# Tuning an antibody against an RCK C-terminal domain-containing protein

The target is an RCK C-terminal domain-containing protein from Actinomycetota, and the sequence here may be just one domain of it. Its binding site spans several β-strands and neighbouring loops, mixing hydrophobic and charged side chains.

Target sequence: MIIDESREPRLQIDEAEPFRIDGARVIRDIERSTLTDIRRHGAPFELPVGARVTLWAGPNVIFVGKAVDEHHVLDLLSTESDDDLAGDEII

The binder is an antibody Fv, which starts as: VH: QVQLQQSGTELKKPGASVKISCKATGYTFTRGFLEWIKQRPGHGLEWIGEIYTKKGYTNYNENFKGKATFTANTSSNTVYMQLSSLTSEDSAVYYCAREGRRLSLAYWGQGTLVTVSA VL: DIVMTQSQKFMSTSVGDRVSVTCKASQNIVGVLAWYQEKPGQSPKTLIYSATNRYSGVPDRFTGSASGTDFTLTITNVQSEDLAEYFCQQAFSSTYTFGGGTKLEIK

A model of the two together, with the target as the first chain:
Amino acid sequence: MIIDESREPRLQIDEAEPFRIDGARVIRDIERSTLTDIRRHGAPFELPVGARVTLWAGPNVIFVGKAVDEHHVLDLLSTESDDDLAGDEII
Amino acid sequence: QVQLQQSGTELKKPGASVKISCKATGYTFTRGFLEWIKQRPGHGLEWIGEIYTKKGYTNYNENFKGKATFTANTSSNTVYMQLSSLTSEDSAVYYCAREGRRLSLAYWGQGTLVTVSA
Amino acid sequence: DIVMTQSQKFMSTSVGDRVSVTCKASQNIVGVLAWYQEKPGQSPKTLIYSATNRYSGVPDRFTGSASGTDFTLTITNVQSEDLAEYFCQQAFSSTYTFGGGTKLEIK
Repeated sequence: MIIDESREPRLQIDEAEPFRIDGARVIRDIERSTLTDIRRHGAPFELPVGARVTLWAGPNVIFVGKAVDEHHVLDLLSTESDDDLAGDEII
Repeated sequence: QVQLQQSGTELKKPGASVKISCKATGYTFTRGFLEWIKQRPGHGLEWIGEIYTKKGYTNYNENFKGKATFTANTSSNTVYMQLSSLTSEDSAVYYCAREGRRLSLAYWGQGTLVTVSA
Repeated sequence: DIVMTQSQKFMSTSVGDRVSVTCKASQNIVGVLAWYQEKPGQSPKTLIYSATNRYSGVPDRFTGSASGTDFTLTITNVQSEDLAEYFCQQAFSSTYTFGGGTKLEIK
């Protein structure tokens, strides 16, 4: 799932103020979902490792996880049902 | 089917250290975080910290920095917590837990009782 | 740290009743809240994630709800096996914190 500027995306690192981003990608897997390809000011955004990360689309929270490296945020079983585990895989 | 098996009860003297194990089965050990929680009667639950088992990245509650140290052994699917310089304040049940959906603690170990007394 | 307050330490109820356990966060946690059940002599069991979602195997009589920073676990048709301590926990900040717990007693 591609998140672009039309959804007014904001990224929130731990309890800090959310800030606008250009976009990101959400990939859903059987055991986990991944937030990656985060862009800000036309460039890849580098995450603080271990940070709690919240992705907003307008007023809505659409991803919550933890940064496992500078480019990937993980959420284990991030969906409300097993049917939402289908999607792109990152291995 | 996810199971976290912790090591047994520890009786220690002040000033000693203790190392608690948490063996994980029923899932891919390297695909998530393991959390450590302290429970004392009258003090509720305190999050000690976590380890990302794939890379050994650790994050500690500030109150436990210098007290707790986490390690992982991926060949045995086991996480360890060492508590140093034990005092009576460290007497508690300690849980390991596997993080699940939306950072909740989905699966809990059976707990390890640590008693520190002179 | 984000303070999670469970203002009622003890609650008493009867089989078949409805009871609500409350939890208040000291700041916005965007619904990143879980509820745990700890029965006597057992380790905690996870009931609710994201404030409102039941884990698999949790009976429908357990319902989570949220309004701003106020969170509620409601148990309908209380059963004798619901005798437990209930904890809320936020996972929004860099340090996870728990509520102080609410012991539910069945008359």

Numbering runs sequentially along each chain, and antibody residues are marked heavy or light. All structures and outcomes here are computed predictions, untested by experiment. Each step mutates the working design, the best so far, and is compared with it.

## The CDR3 loops

Q: What does heavy G100→I/R102→P do to the starting design?

A: Predicted binding is much weaker, and the starting design stays. Heavy G100 only grazes target D75 and L76, while heavy R102 rests on target V64 and holds D75 through a salt bridge and its own backbone. The variant has no reliable placement on the target, and this step alone cannot tell which mutation is responsible.

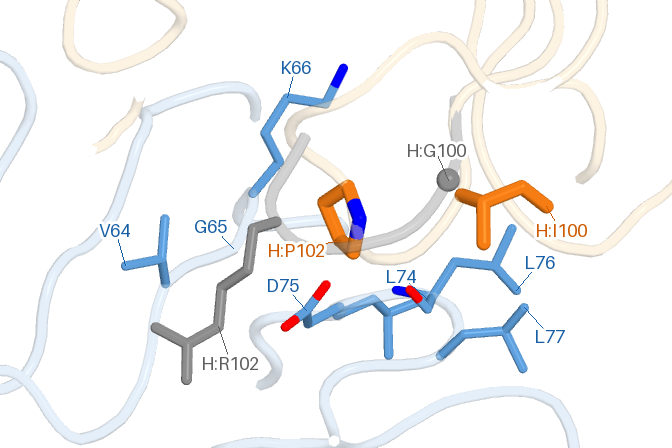
Heavy G100→I/R102→P near target V64, D75 and L76, with old side chains gray, new ones orange and target residues blue. Only one of the repeated predictions is pictured each time, with dashes for its possible hydrogen bonds; the text counts only contacts that most of the models share.

Q: How does heavy G100→I/light S94→R fare?

A: Predicted affinity increases, and this becomes the working design. Heavy I100 lies against target L76 and S78, which glycine has no side chain to do. Light S94 offered a backbone hydrogen bond to target E15; the arginine forms a salt bridge with target D14 and hydrogen-bonds to the backbone of V49 and G50, though it comes near the like-charged target R52. The antibody also shifts. Both added hydrophobic contact and the new charge pair plausibly help, but their shares are unknown.

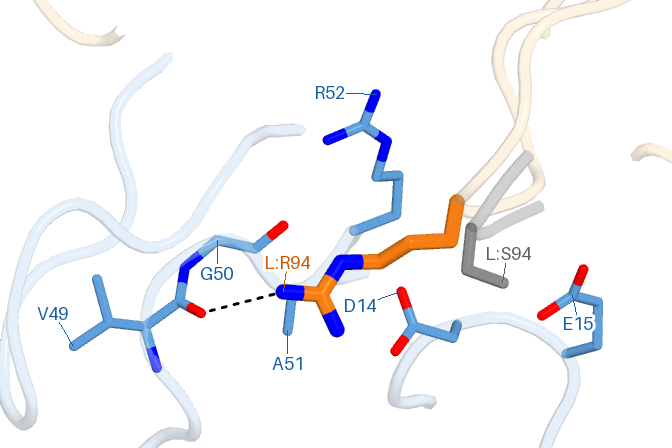
Light S94→R with target D14, E15, V49, G50 and R52.

## Heavy CDR1 and CDR3

Q: What follows from heavy G26→L in CDR1?

A: It is predicted to boost binding and is carried forward. Glycine only brushes target D83, and leucine makes no lasting target contact. The antibody repositions, bringing heavy F33 against target G50 and heavy K55 against V49, while heavy R31 leaves target L76 and light R94 loosens from V49 and G50. The benefit may come indirectly through loop shape, since direct contact does not explain it.

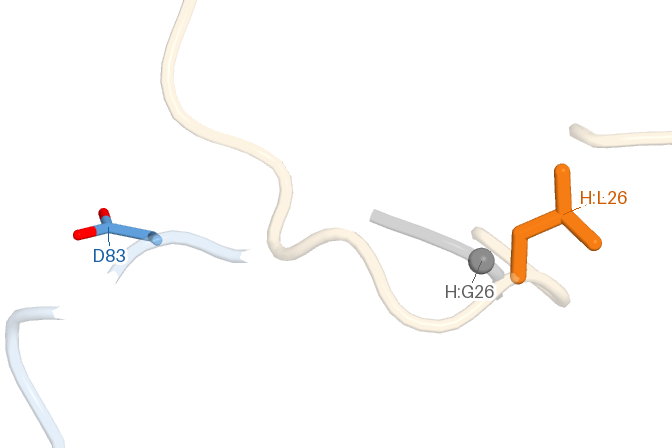
Heavy G26→L with target D83.

Q: How does heavy R31→K/L103→G compare?

A: It is far inferior by the score and is dropped. Heavy R31 rests on target D83, whereas lysine only skims target E31 and R32. Heavy L103 covers target R52, V64, G65 and K66, and glycine gives all that up. The antibody moves, and heavy R101 loses its backbone bond to target L76. A gap left by the leucine is a plausible cause, though the mutations are not separated.

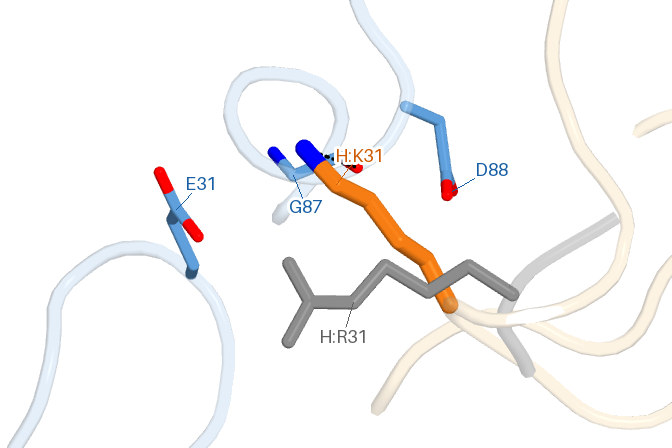
Heavy R31→K with target E31, G87 and D88.

Q: What about heavy R102→P alone?

A: Predicted affinity decreases sharply, so arginine stays. Its contact with target V64 and its backbone bond to D75 give way to glancing contacts. As the antibody shifts, heavy R101 loses its bond to target L76 and heavy L103 leaves V64. Proline lacks an amide hydrogen and restricts the backbone, which probably spoils the loop's fit along this strand. It could also account for the first step's result.

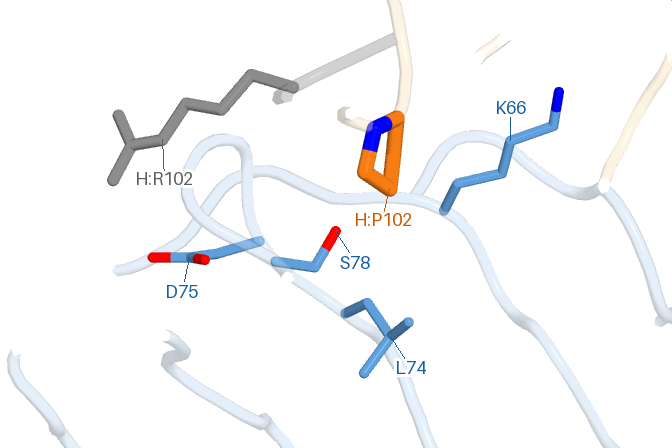
Heavy R102→P with target K66, L74, D75 and S78.

Q: What is the effect of heavy F29→I in CDR1?

A: Predicted binding is about the same, and phenylalanine is retained. Neither side chain keeps contact with the target, so this hydrophobic exchange appears to be tolerated, even though heavy L103 slips off target R52.

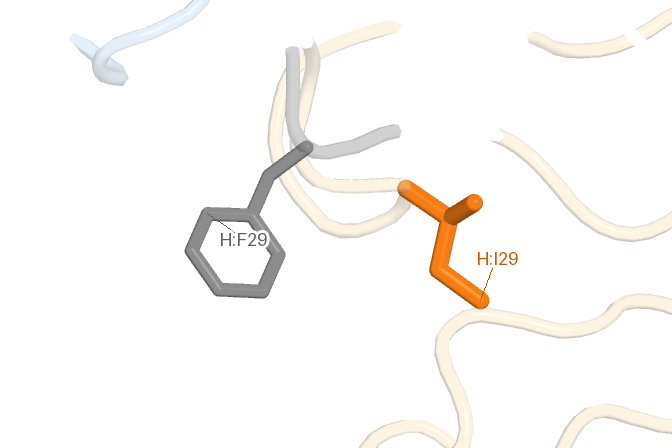
Heavy F29→I, with no target residue close enough to be drawn.

## Light CDR3 and the heavy-chain loops

Q: How does light F92→W turn out?

A: It is predicted to diminish binding greatly and is discarded. Light F92 sits against target Q12 and E15, but with tryptophan the antibody finds no dependable binding position. The larger ring may not fit beside these polar residues.

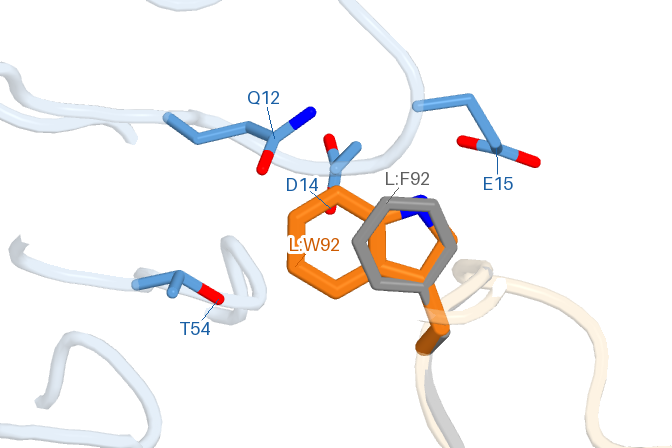
Light F92→W with target Q12, D14, E15 and T54.

Q: And heavy Y57→I/light F92→P?

A: Predicted binding is stronger, and both mutations join the working design. Heavy Y57 in CDR2 lies on target V49 and G50; isoleucine keeps V49 and reaches V68, a natural match for a branched hydrophobic side chain. Light P92 gives up the ring's contacts and only grazes target D14, E15 and R52. Elsewhere, heavy R31 gains a salt bridge with target E31, and heavy F33 moves from target G50 to V68. Neither mutation can be credited alone, but an aromatic ring at light 92 appears dispensable.

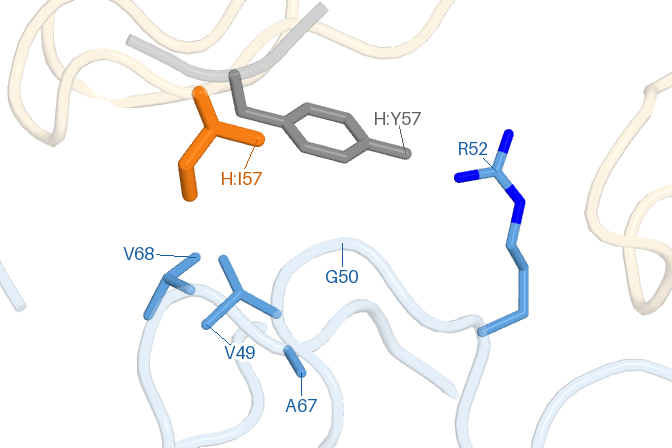
Heavy Y57→I with target V49, G50 and V68.

Q: Where does heavy R101→K/light R94→Y lead?

A: Predicted affinity decreases steeply, and both arginines remain. Heavy R101 pairs backbone to backbone with target L76 and leans on L77. Light R94 has its salt bridge with target D14 and backbone bonds to E15 and R52. The variant cannot be placed with confidence. Lysine preserves charge while tyrosine does not, making light 94 the likelier cause, though this pair cannot establish that.

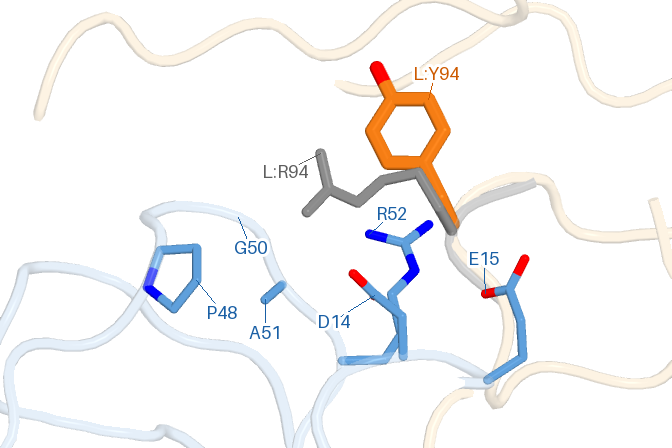
Light R94→Y with target D14, E15 and R52.

Q: What happens with heavy T28→L/Y52→M?

A: This variant is inferior by the score and is set aside. Heavy 28 in CDR1 has no persistent target contact with either side chain. Heavy Y52 in CDR2 rests on target V68 and hydrogen-bonds to the backbone of I91; methionine keeps only the V68 contact. Heavy N59 also loses its bond to the backbone of target G50. The missing tyrosine hydroxyl may be the cost, although the leucine could contribute.

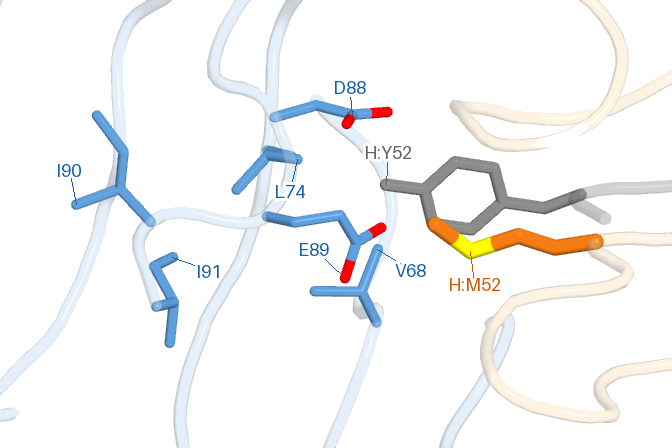
Heavy Y52→M with target V68, L74 and I91.

Q: What does light S93→D bring?

A: Predicted binding is far weaker, so serine stays. Light S93 bonds to target R52 through its backbone, and the aspartate variant has no convincing bound arrangement. An acid might seem suited to R52, but target D14 and E15 are also nearby and may repel it.

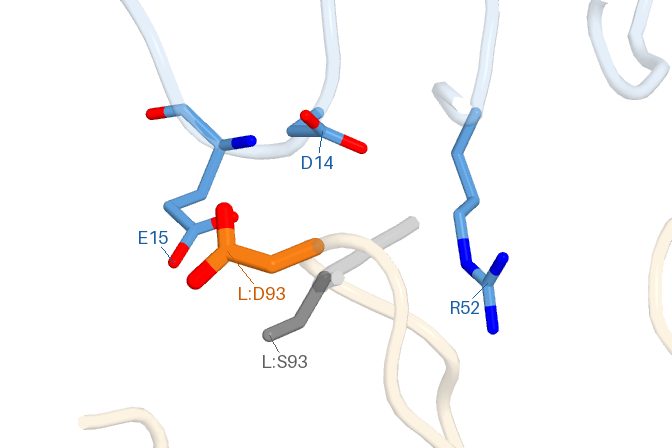
Light S93→D with target D14, E15 and R52.

## The strand around target K66 and the surrounding loops

Q: How does heavy E99→R/light Y96→K, with a change in each CDR3, perform?

A: It is predicted to diminish binding severely and is not kept. Heavy E99 forms a salt bridge with target K66, while light Y96 hydrogen-bonds to that lysine and lies against target R52. No trustworthy complex emerges for the variant. Replacing these partners with positive charges probably repels the basic patch, though the individual effects are unknown.

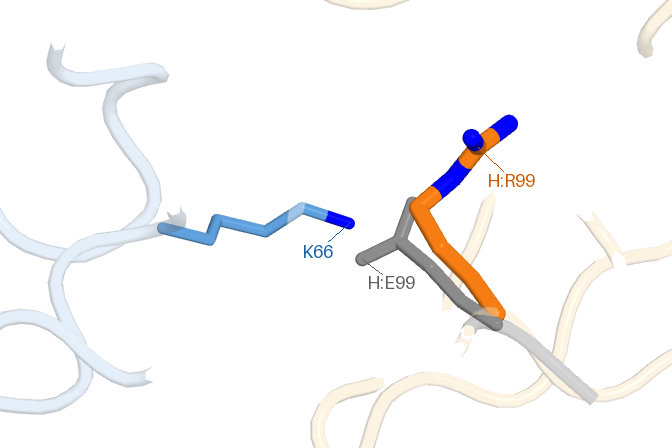
Heavy E99→R with target K66.

Q: What comes of heavy L103→E?

A: Predicted affinity decreases greatly, and leucine is retained. Its contacts with target R52, V64, G65 and K66 give way to no reliable fit. Despite the nearby positive charges, this spot seems to need a nonpolar side chain against the valine and the hydrocarbon stems of arginine and lysine. That reading also fits the glycine variant.

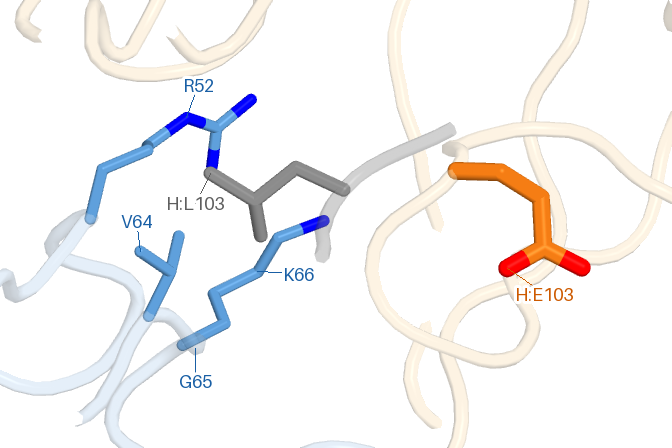
Heavy L103→E with target R52, V64, G65 and K66.

Q: What does heavy Y27→F in CDR1 change?

A: Predicted binding is essentially unchanged, and the working design keeps tyrosine. Heavy Y27 touches target T79 and E80, while phenylalanine keeps only T79. The hydroxyl appears to matter little here.

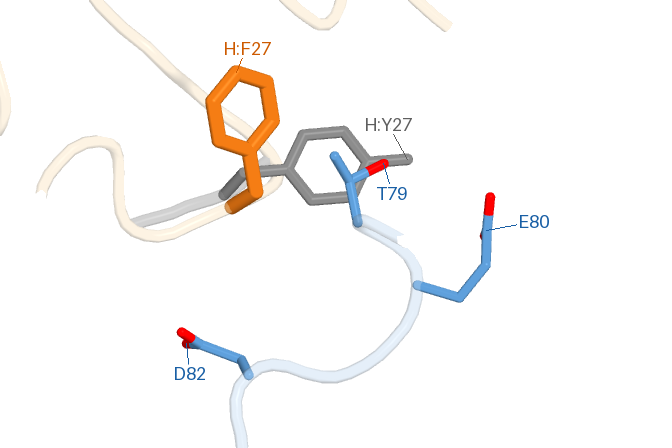
Heavy Y27→F with target T79, E80 and D82.

Q: What is the result of heavy E99→W/L103→E?

A: It is greatly inferior by the score and is dropped. The mutations replace both an acidic partner of target K66 and the leucine covering V64 to K66, and the antibody's placement becomes uncertain. Heavy L103→E causes a large predicted loss by itself, so the tryptophan's own effect cannot be read.

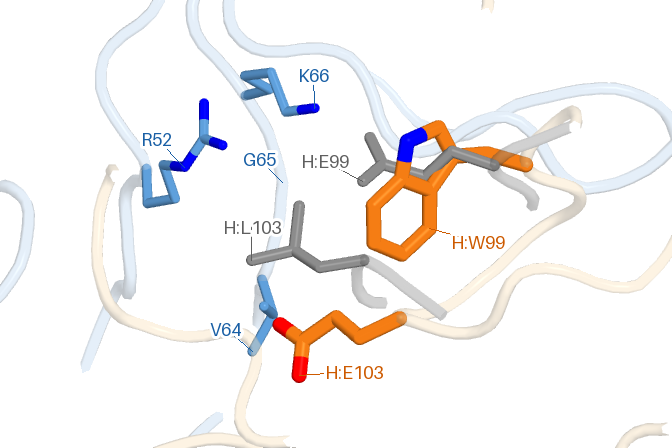
Heavy E99→W/L103→E with target R52, V64, G65 and K66.

Q: How does light R94→L compare with the working design?

A: Predicted binding is much weaker, so arginine stays. Leucine cannot form the salt bridge with target D14, and the variant has no well-defined binding position. Serine is tolerated here in the starting design, so charge may be only part of the explanation: this polar spot may also disfavor bulky hydrophobic groups, consistent with the tyrosine variant.

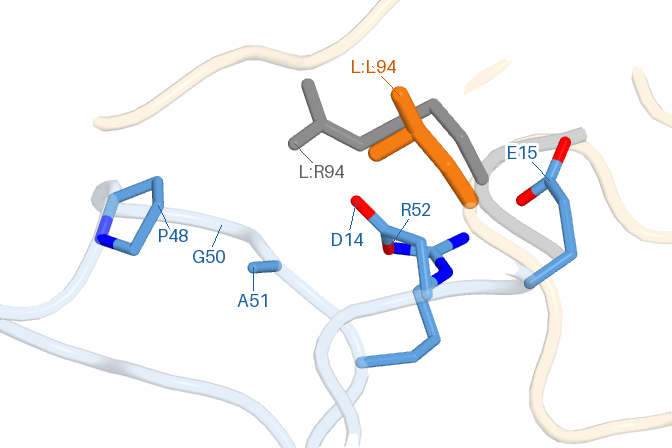
Light R94→L with target D14, E15 and R52.

Q: What happens with heavy Y27→R?

A: Predicted affinity holds about level, and the mutation is not adopted. Where tyrosine touches target T79 and E80, arginine extends along T79 to D82 and hydrogen-bonds to the backbone of T79, E80 and S81. The added contacts bring no clear gain, perhaps because bonds to this loop merely replace bonds to water.

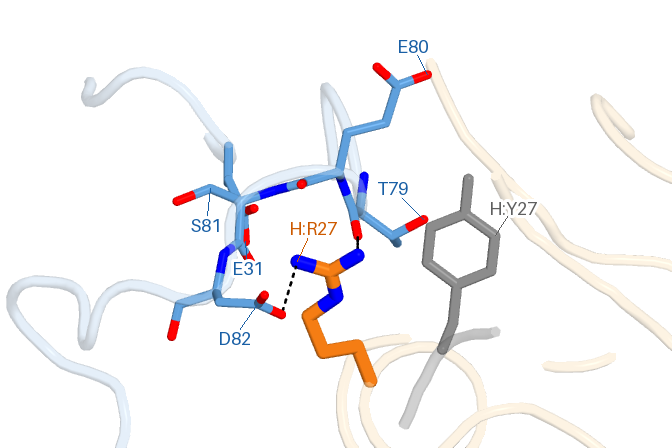
Heavy Y27→R with target T79, E80, S81 and D82.

## What the target wants from a binder

The best design carries heavy G26→L/Y57→I/G100→I and light F92→P/S94→R. Its predicted binding is much stronger than that of the starting design, and its interface is modelled with confidence.

Final sequences: VH: QVQLQQSGTELKKPGASVKISCKATLYTFTRGFLEWIKQRPGHGLEWIGEIYTKKGITNYNENFKGKATFTANTSSNTVYMQLSSLTSEDSAVYYCAREIRRLSLAYWGQGTLVTVSA VL: DIVMTQSQKFMSTSVGDRVSVTCKASQNIVGVLAWYQEKPGQSPKTLIYSATNRYSGVPDRFTGSASGTDFTLTITNVQSEDLAEYFCQQAPSRTYTFGGGTKLEIK

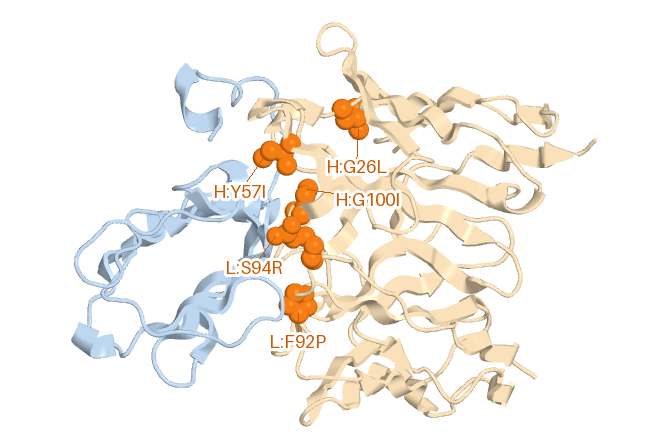
The whole final complex, with the target pale blue, the binder pale orange and side chains that differ from the start as orange spheres.

The predictions favor acidic and polar partners around target K66 and R52: heavy E35, E50 and E99, together with light Y96. Beside them, heavy 103 needs a nonpolar side chain such as leucine, and heavy R101 and R102 supply backbone bonds to target L76 and D75.

Near target D14 and E15, the predictions favor arginine at light 94 and a small, neutral residue at light 93. Isoleucines at heavy 57 and 100 meet target V49/V68 and L76/L77 respectively, although each arrives with another mutation. Heavy Y52 offers both a ring and a hydroxyl. Leucine at heavy 26 seems to help indirectly, while heavy 27 and 29 tolerate the substitutions tried.

The predictions argue against proline at heavy 102, acids at heavy 103 or light 93, tryptophan at light 92, bulky hydrophobic residues at light 94, and positive charges in place of the partners of target K66.